The target was a DUF718 domain protein from Penicillium digitatum. Its binding site spanned several β-strands and the helices and loops beside them.

Target sequence: MAQPQPRRFAQIVHLKPSAVAAYKECHAKVWPEILQKIKECNIVDYSIYFDNDRTLFATFKYVGTDIEADMESMRSSSKMREWWNMTDGMQVG

Starting 84-residue minibinder: MLLLAHFEINNKHVFIVYDEETKKVLVFISPITEDIILLPIEVKKIIDADSPEDFVDKVISYIEENYGGIVEYDKDKDEFTIVR

A model of the two together, with the target as the first chain:
Amino acid sequence: MAQPQPRRFAQIVHLKPSAVAAYKECHAKVWPEILQKIKECNIVDYSIYFDNDRTLFATFKYVGTDIEADMESMRSSSKMREWWNMTDGMQVG
Amino acid sequence: MLLLAHFEINNKHVFIVYDEETKKVLVFISPITEDIILLPIEVKKIIDADSPEDFVDKVISYIEENYGGIVEYDKDKDEFTIVR
Repeated sequence: MAQPQPRRFAQIVHLKPSAVAAYKECHAKVWPEILQKIKECNIVDYSIYFDNDRTLFATFKYVGTDIEADMESMRSSSKMREWWNMTDGMQVG
Repeated sequence: MLLLAHFEINNKHVFIVYDEETKKVLVFISPITEDIILLPIEVKKIIDADSPEDFVDKVISYIEENYGGIVEYDKDKDEFTIVR
């Protein structure tokens, strides 16, 4: 049974050049509902890093017992979908 | 797509990341916390690396130079270990 072990996830994403300023601005004022939902879904130690050009590195630790259920709960949040619709438009891949 | 070496040193995360698209090794240092930090943390250092093997060498060199630790890499497990 693998569920009790914390797992760290990581990814690299590249921003569109035109979206760098907007990305920084929205993440300086992240909606409280987004922060709450991430925490409710058993995600801790979530950080985003920027290379001062266009490269983002993101990492987090999942500490729950049922990652599929937690990810489905996150996807069902209308605030989370609204947030993702905005940020997905800023990325190149 | 990315290669990652992660260490917890002096109560901080040290993430050393290879961006294979740009051939850059990115060093990020941040507090260990249960909080969520969505305002991007800026890169600490950028190093060129030509290949995954070169990345491994750069990780070993960085840790030795900045923390004095000796690092071993286990290719079969894709794991870095500080072996002091």

Binder strands covered target I12, Y49 and F57, while a long binder loop paired with the target backbone between D45 and F50. All structures and binding effects here were computed, so they are plausible guesses rather than measurements. Each candidate was made from, and compared with, the best design so far.

## Candidate 1: F15T/F28L

Both binder phenylalanines touched target Y49 and F57, with F15 also reaching target R8 and T59, and F28 target F50. In the prediction, F15T/F28L probably compromised binding, and it was dropped. Threonine kept only target F57, and leucine lost target F50, suggesting thinner coverage of the sheet.

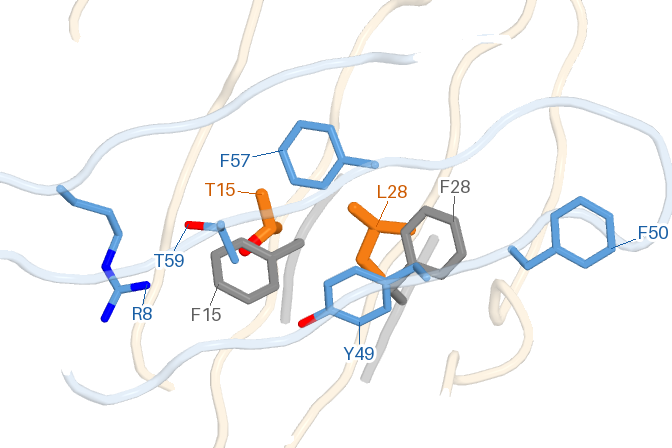
F15T/F28L, with old side chains gray, new ones orange, and target R8, Y49, F50, F57 and T59 blue. Only one of the repeated predictions is pictured each time, with dashes for its possible hydrogen bonds; the description keeps to bonds found in a majority of the models.

## Candidate 2: V43I

Binder V43 formed a backbone hydrogen bond with target F50 and rested against target D51. V43I produced weaker predicted binding and was discarded. Isoleucine kept the packing but lost the bond, perhaps because its extra carbon displaced the backbone.

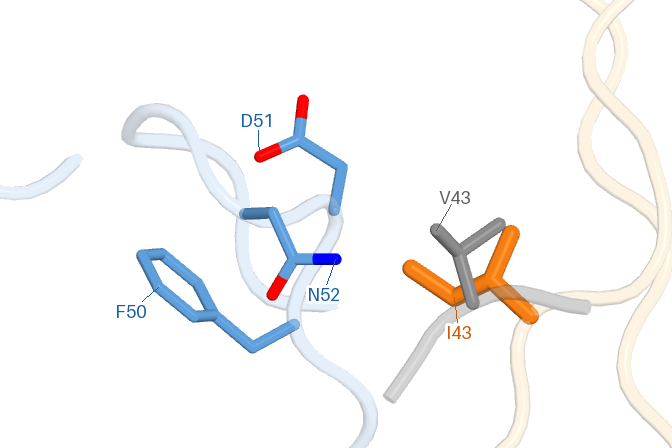
V43I beside target F50, D51 and N52.

## Candidate 3: L4M/I41M

Binder L4 touched target F57, while I41 lay against target Y49 and paired with the backbone on either side. The L4M/I41M variant was predicted to bind better and became the best design so far. M41 preserved those contacts, M4 additionally reached target A10, and binder P40 gained target L56. Flexible methionine may have filled the available space better.

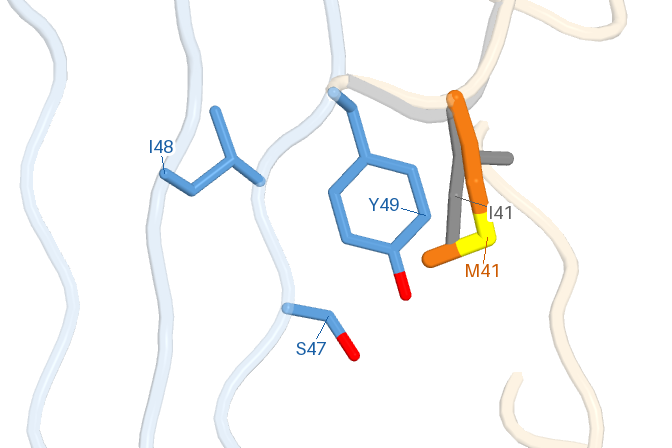
I41M beside target S47, I48 and Y49.

## Candidate 4: F15M/D19S

Binder F15 covered the sheet, while D19 touched target I12 and hydrogen-bonded to target H14 and T55. With F15M/D19S, the complex was expected to form less readily, and neither edit was kept. Methionine lost target R8 and F57, and serine made no lasting contact. Either loss could have been responsible.

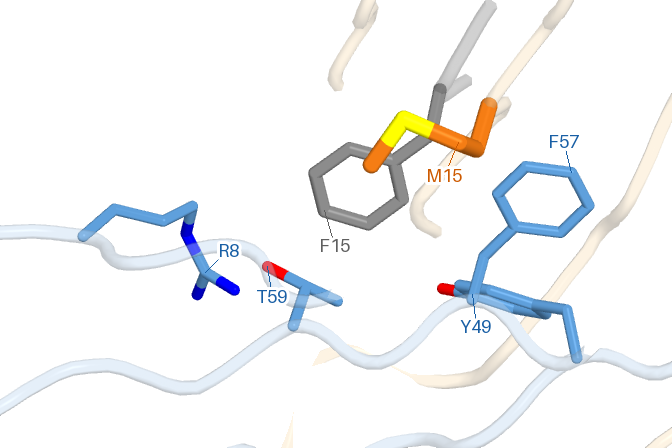
F15M among target R8, Y49, F57 and T59.

## Candidate 5: E34I/P40L

Binder E34 paired with the backbone of target D45, and P40 nestled against target Y23, I48 and L56. As modelled, E34I/P40L appeared to compromise binding and was set aside. Leucine reached the target helix at Y23, K24, H27 and A28, while binder positions 34 and 35 lost backbone bonds, suggesting a loosened loop.

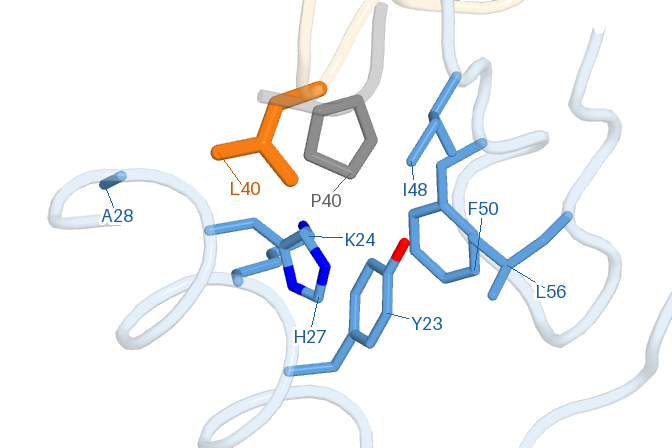
P40L near target Y23, K24, H27, A28 and I48.

## Candidate 6: F15E/P40V

These edits replaced the binder's ring over the target sheet and its proline beside target Y23. F15E/P40V produced far weaker predicted binding and was dropped. Glutamate formed a salt bridge with target R8, valine met target Y23, K24, H27 and F50, and two loop backbone bonds disappeared. The charge pair apparently could not offset the lost packing and pairing.

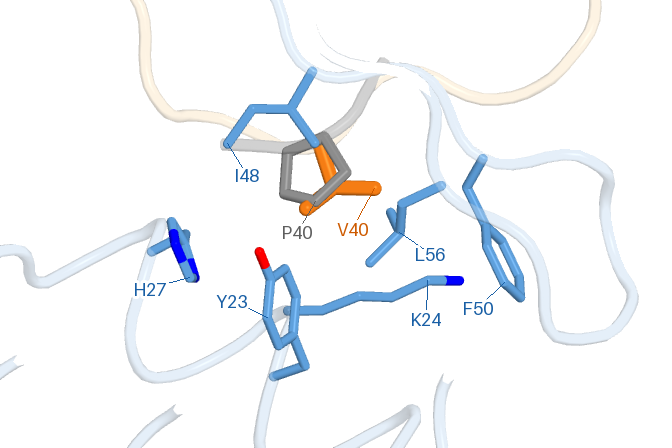
P40V near target Y23, K24, H27 and F50.

## Candidate 7: I36T/L39E

Binder I36 touched target L35, I38, K39 and Y46, and binder L39 touched target A28. The I36T/L39E variant was predicted to bind better and was carried forward. Threonine retained only target L35 and Y46, while glutamate still met target A28. These contacts did not explain the gain.

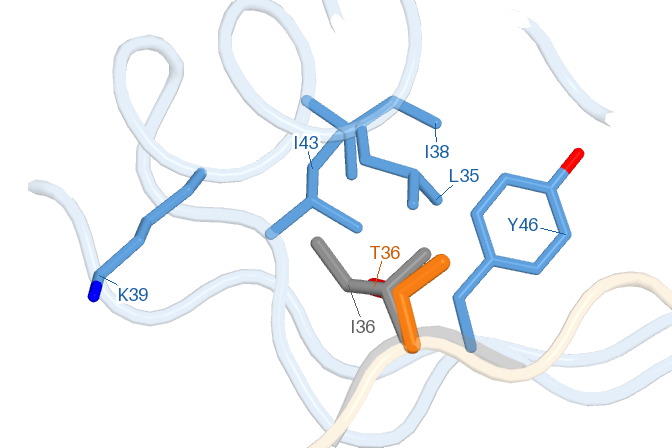
I36T beside target L35, I38, K39 and Y46.

## Candidate 8: E34D/I46V

Binder E34 bonded to the backbone of target D45, and I46 grazed target D51. With E34D/I46V, the complex was expected to form about as readily, so neither edit was adopted. Aspartate preserved the backbone bond, and valine gave up a contact that probably contributed little.

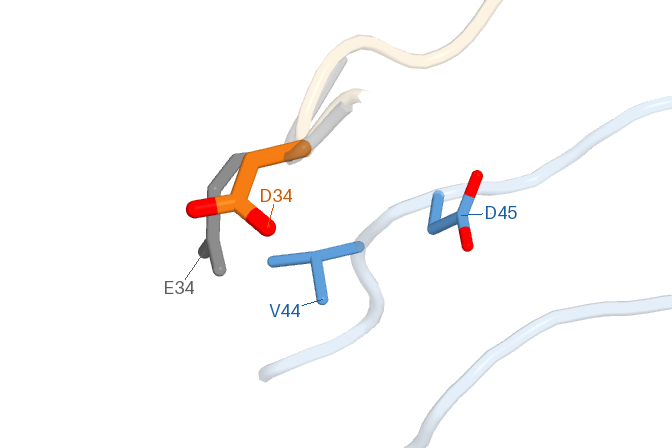
E34D beside target V44 and D45.

## Candidate 9: T36I

This reversion replaced the binder threonine lying against target L35 and Y46. In the prediction, T36I appeared neutral, and threonine stayed. Isoleucine regained target I38 and K39 without evident benefit, pointing to L39E as the likelier source of candidate 7's gain.

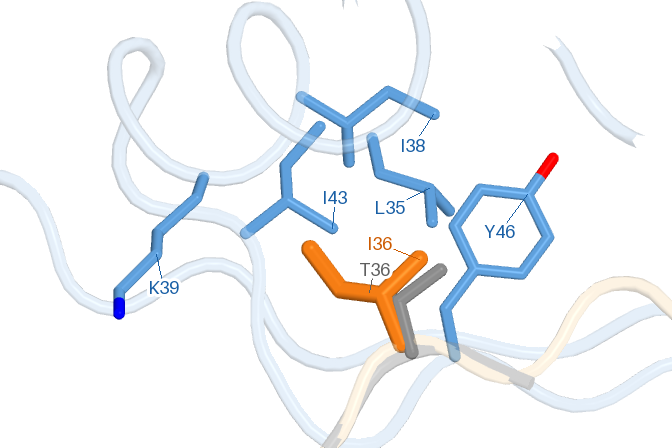
T36I beside target L35, I38, K39 and Y46.

## Candidate 10: D19H/E21R

Both binder acids hydrogen-bonded to target H14, and E21 also formed a salt bridge with target R54. D19H/E21R produced far weaker predicted binding and was discarded. Histidine kept target T55 but exchanged target I12 and H14 for D51 and F57. Arginine still bonded to target H14 but brought positive charge near target R54, plausibly turning attraction into repulsion.

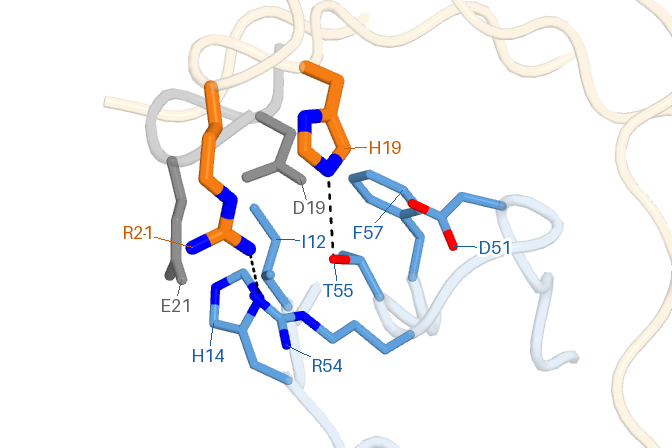
D19H/E21R among target H14, D51, R54 and T55.

## Candidate 11: T33S

Binder T33 only brushed target D45. The T33S variant was predicted to bind about as well and was not retained. Serine remained equally peripheral, so the missing methyl group probably mattered little.

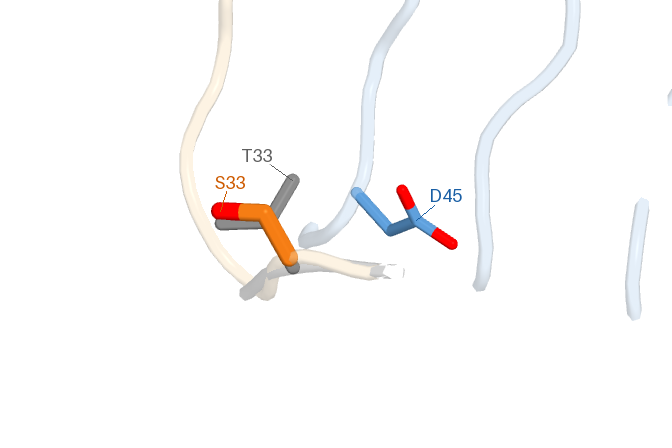
T33S beside target D45.

## Candidate 12: P40V

Binder P40 now rested on target Y23 and I48. With P40V alone, the complex was expected to form less readily, so proline stayed. Valine reached target Y23, K24, H27, Y49 and F50 but left I48, and binder E34 lost its backbone bond. Proline's rigid ring may have held the loop in a suitable shape.

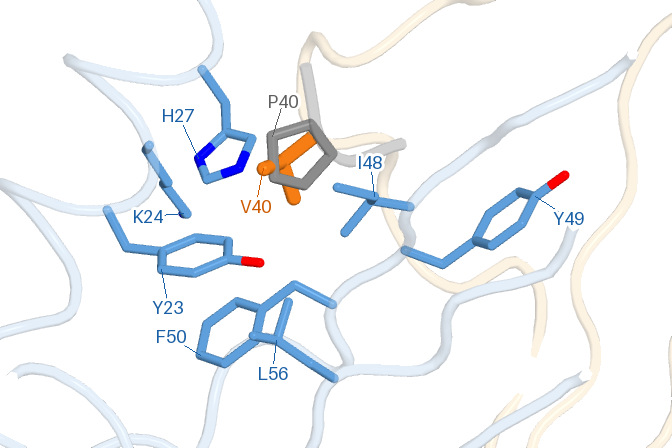
P40V among target Y23, K24, H27, I48 and F50.

## Candidate 13: E42P

Binder E42 skimmed target F50 and N52. As modelled, E42P appeared neutral and was not adopted. Proline lightly touched target F50, consistent with a side chain that contributed little.

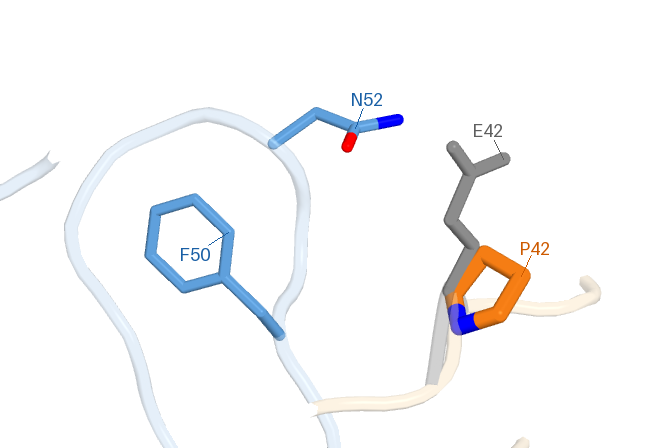
E42P beside target F50 and N52.

## Candidate 14: T36I/L38Y

Binder T36 and L38 shared target L35 and Y46, with the leucine also meeting target I48. T36I/L38Y produced weaker predicted binding and was dropped. Tyrosine spread to additional target residues, including H27, I34 and W83, but binder E34 lost its backbone bond. Since T36I alone had seemed neutral, the bulky ring was the likelier cause, perhaps by shifting the loop.

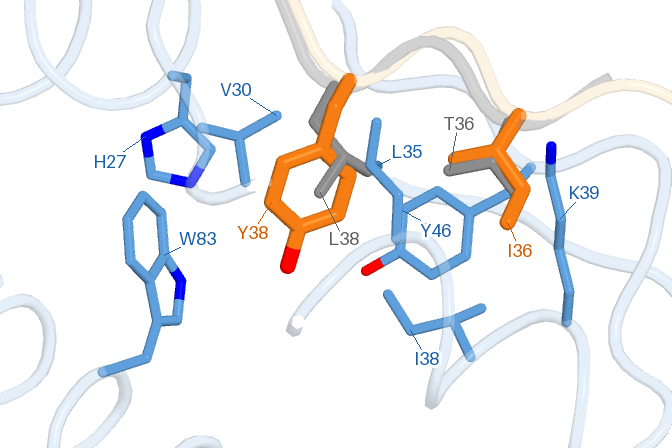
T36I/L38Y among target H27, L35, I38, Y46 and W83.

## Candidate 15: L38V/E39D

Binder L38 sat among target L35, Y46 and I48, and E39 against target A28. The L38V/E39D variant was predicted to bind worse and was set aside. Aspartate kept its contact, while valine exchanged target L35 and Y46 for H27 and V30. Valine may have fitted this patch poorly, although the edits were not separated.

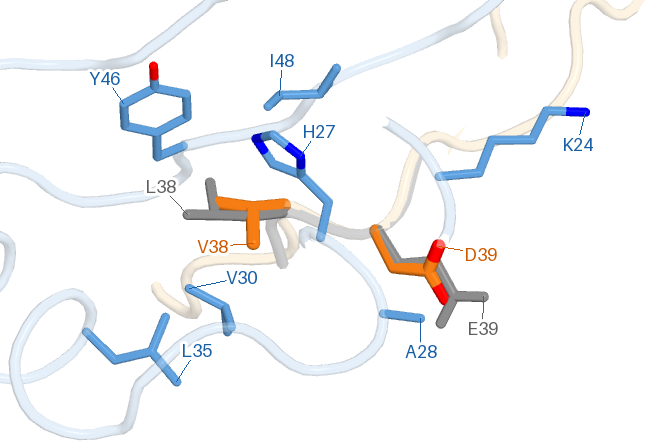
L38V/E39D near target H27, A28, V30, L35 and Y46.

## Candidate 16: M41I

Binder M41 touched target Y49 and made backbone bonds to target I48 and F50. After M41I, the complex was expected to form about as readily, and methionine stayed. Isoleucine made the same contacts, suggesting that candidate 3 owed more to L4M.

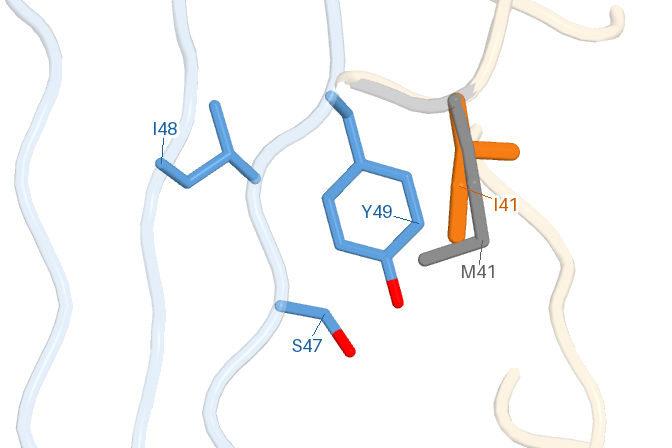
M41I beside target S47, I48 and Y49.

## Candidate 17: F28V

Binder F28 lay against target Y49 and F57. In the prediction, F28V appeared to boost binding, and it was kept. Valine held both contacts, while binder V43 gained packing against target Y49 and F50, and binder P40 regained target L56. The smaller side chain may have let the loop settle closer.

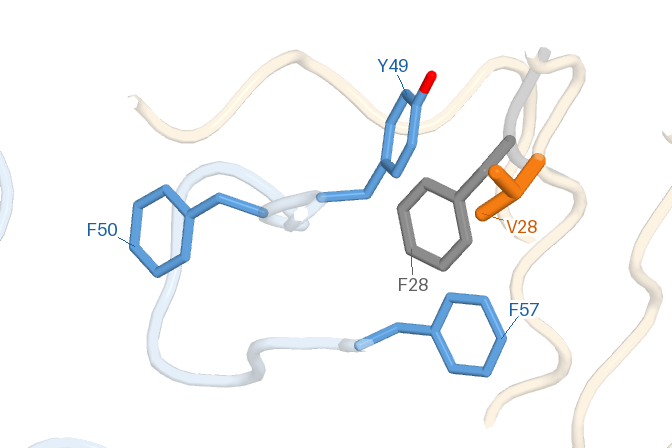
F28V beside target Y49, F50 and F57.

## Candidate 18: E34D/E42D

Binder E34 now only grazed target V44 and D45, as E42 did target Y49, F50 and N52. E34D/E42D left predicted binding essentially unaltered and was not adopted. D34 made a backbone bond to target D45, and D42 remained marginal. Side-chain length seemed unimportant at both positions.

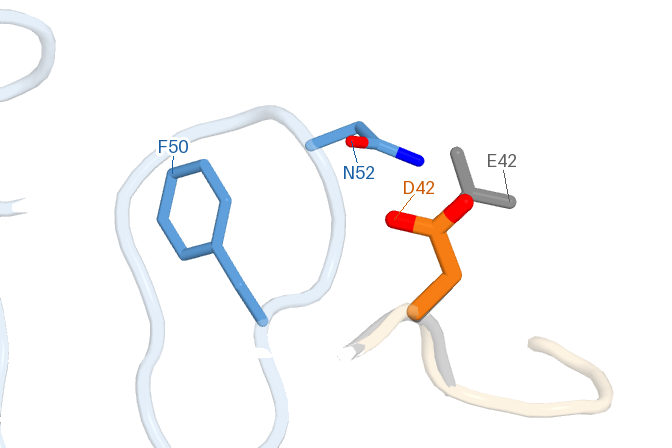
E42D beside target F50 and N52.

## What the target wants

The best design overall was candidate 17, carrying L4M/F28V/I36T/L39E/I41M. It was predicted to bind far better than the start, with a confidently modelled interface.

Final sequence: MLLMAHFEINNKHVFIVYDEETKKVLVVISPITEDTILEPMEVKKIIDADSPEDFVDKVISYIEENYGGIVEYDKDKDEFTIVR

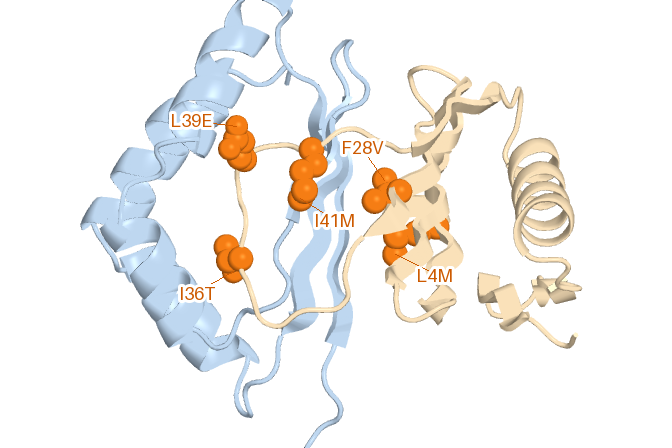
The final complex, with the target pale blue, the binder pale orange and side chains differing from the start as orange spheres.

The predictions favored hydrophobic cover over the target sheet around A10, Y49 and F57: compact valine at binder position 28, probably methionine at 4, and probably phenylalanine at 15. Beside target H14, T55 and R54, they favored the acidic binder pair D19 and E21, although positions 15, 19 and 21 were only edited in combinations.

Along the binder loop, they favored backbone pairing with target D45, Y46, I48 and F50, supported by proline at 40, valine at 43, and probably leucine at 38. Glutamate at 39 seemed helpful for reasons the contacts did not reveal, while positions 33, 36, 41 and 42 tolerated the alternatives tried. The predictions argued against positive charge near target R54, polar replacements for binder F15, and loop side chains that gained contacts at the expense of backbone hydrogen bonds.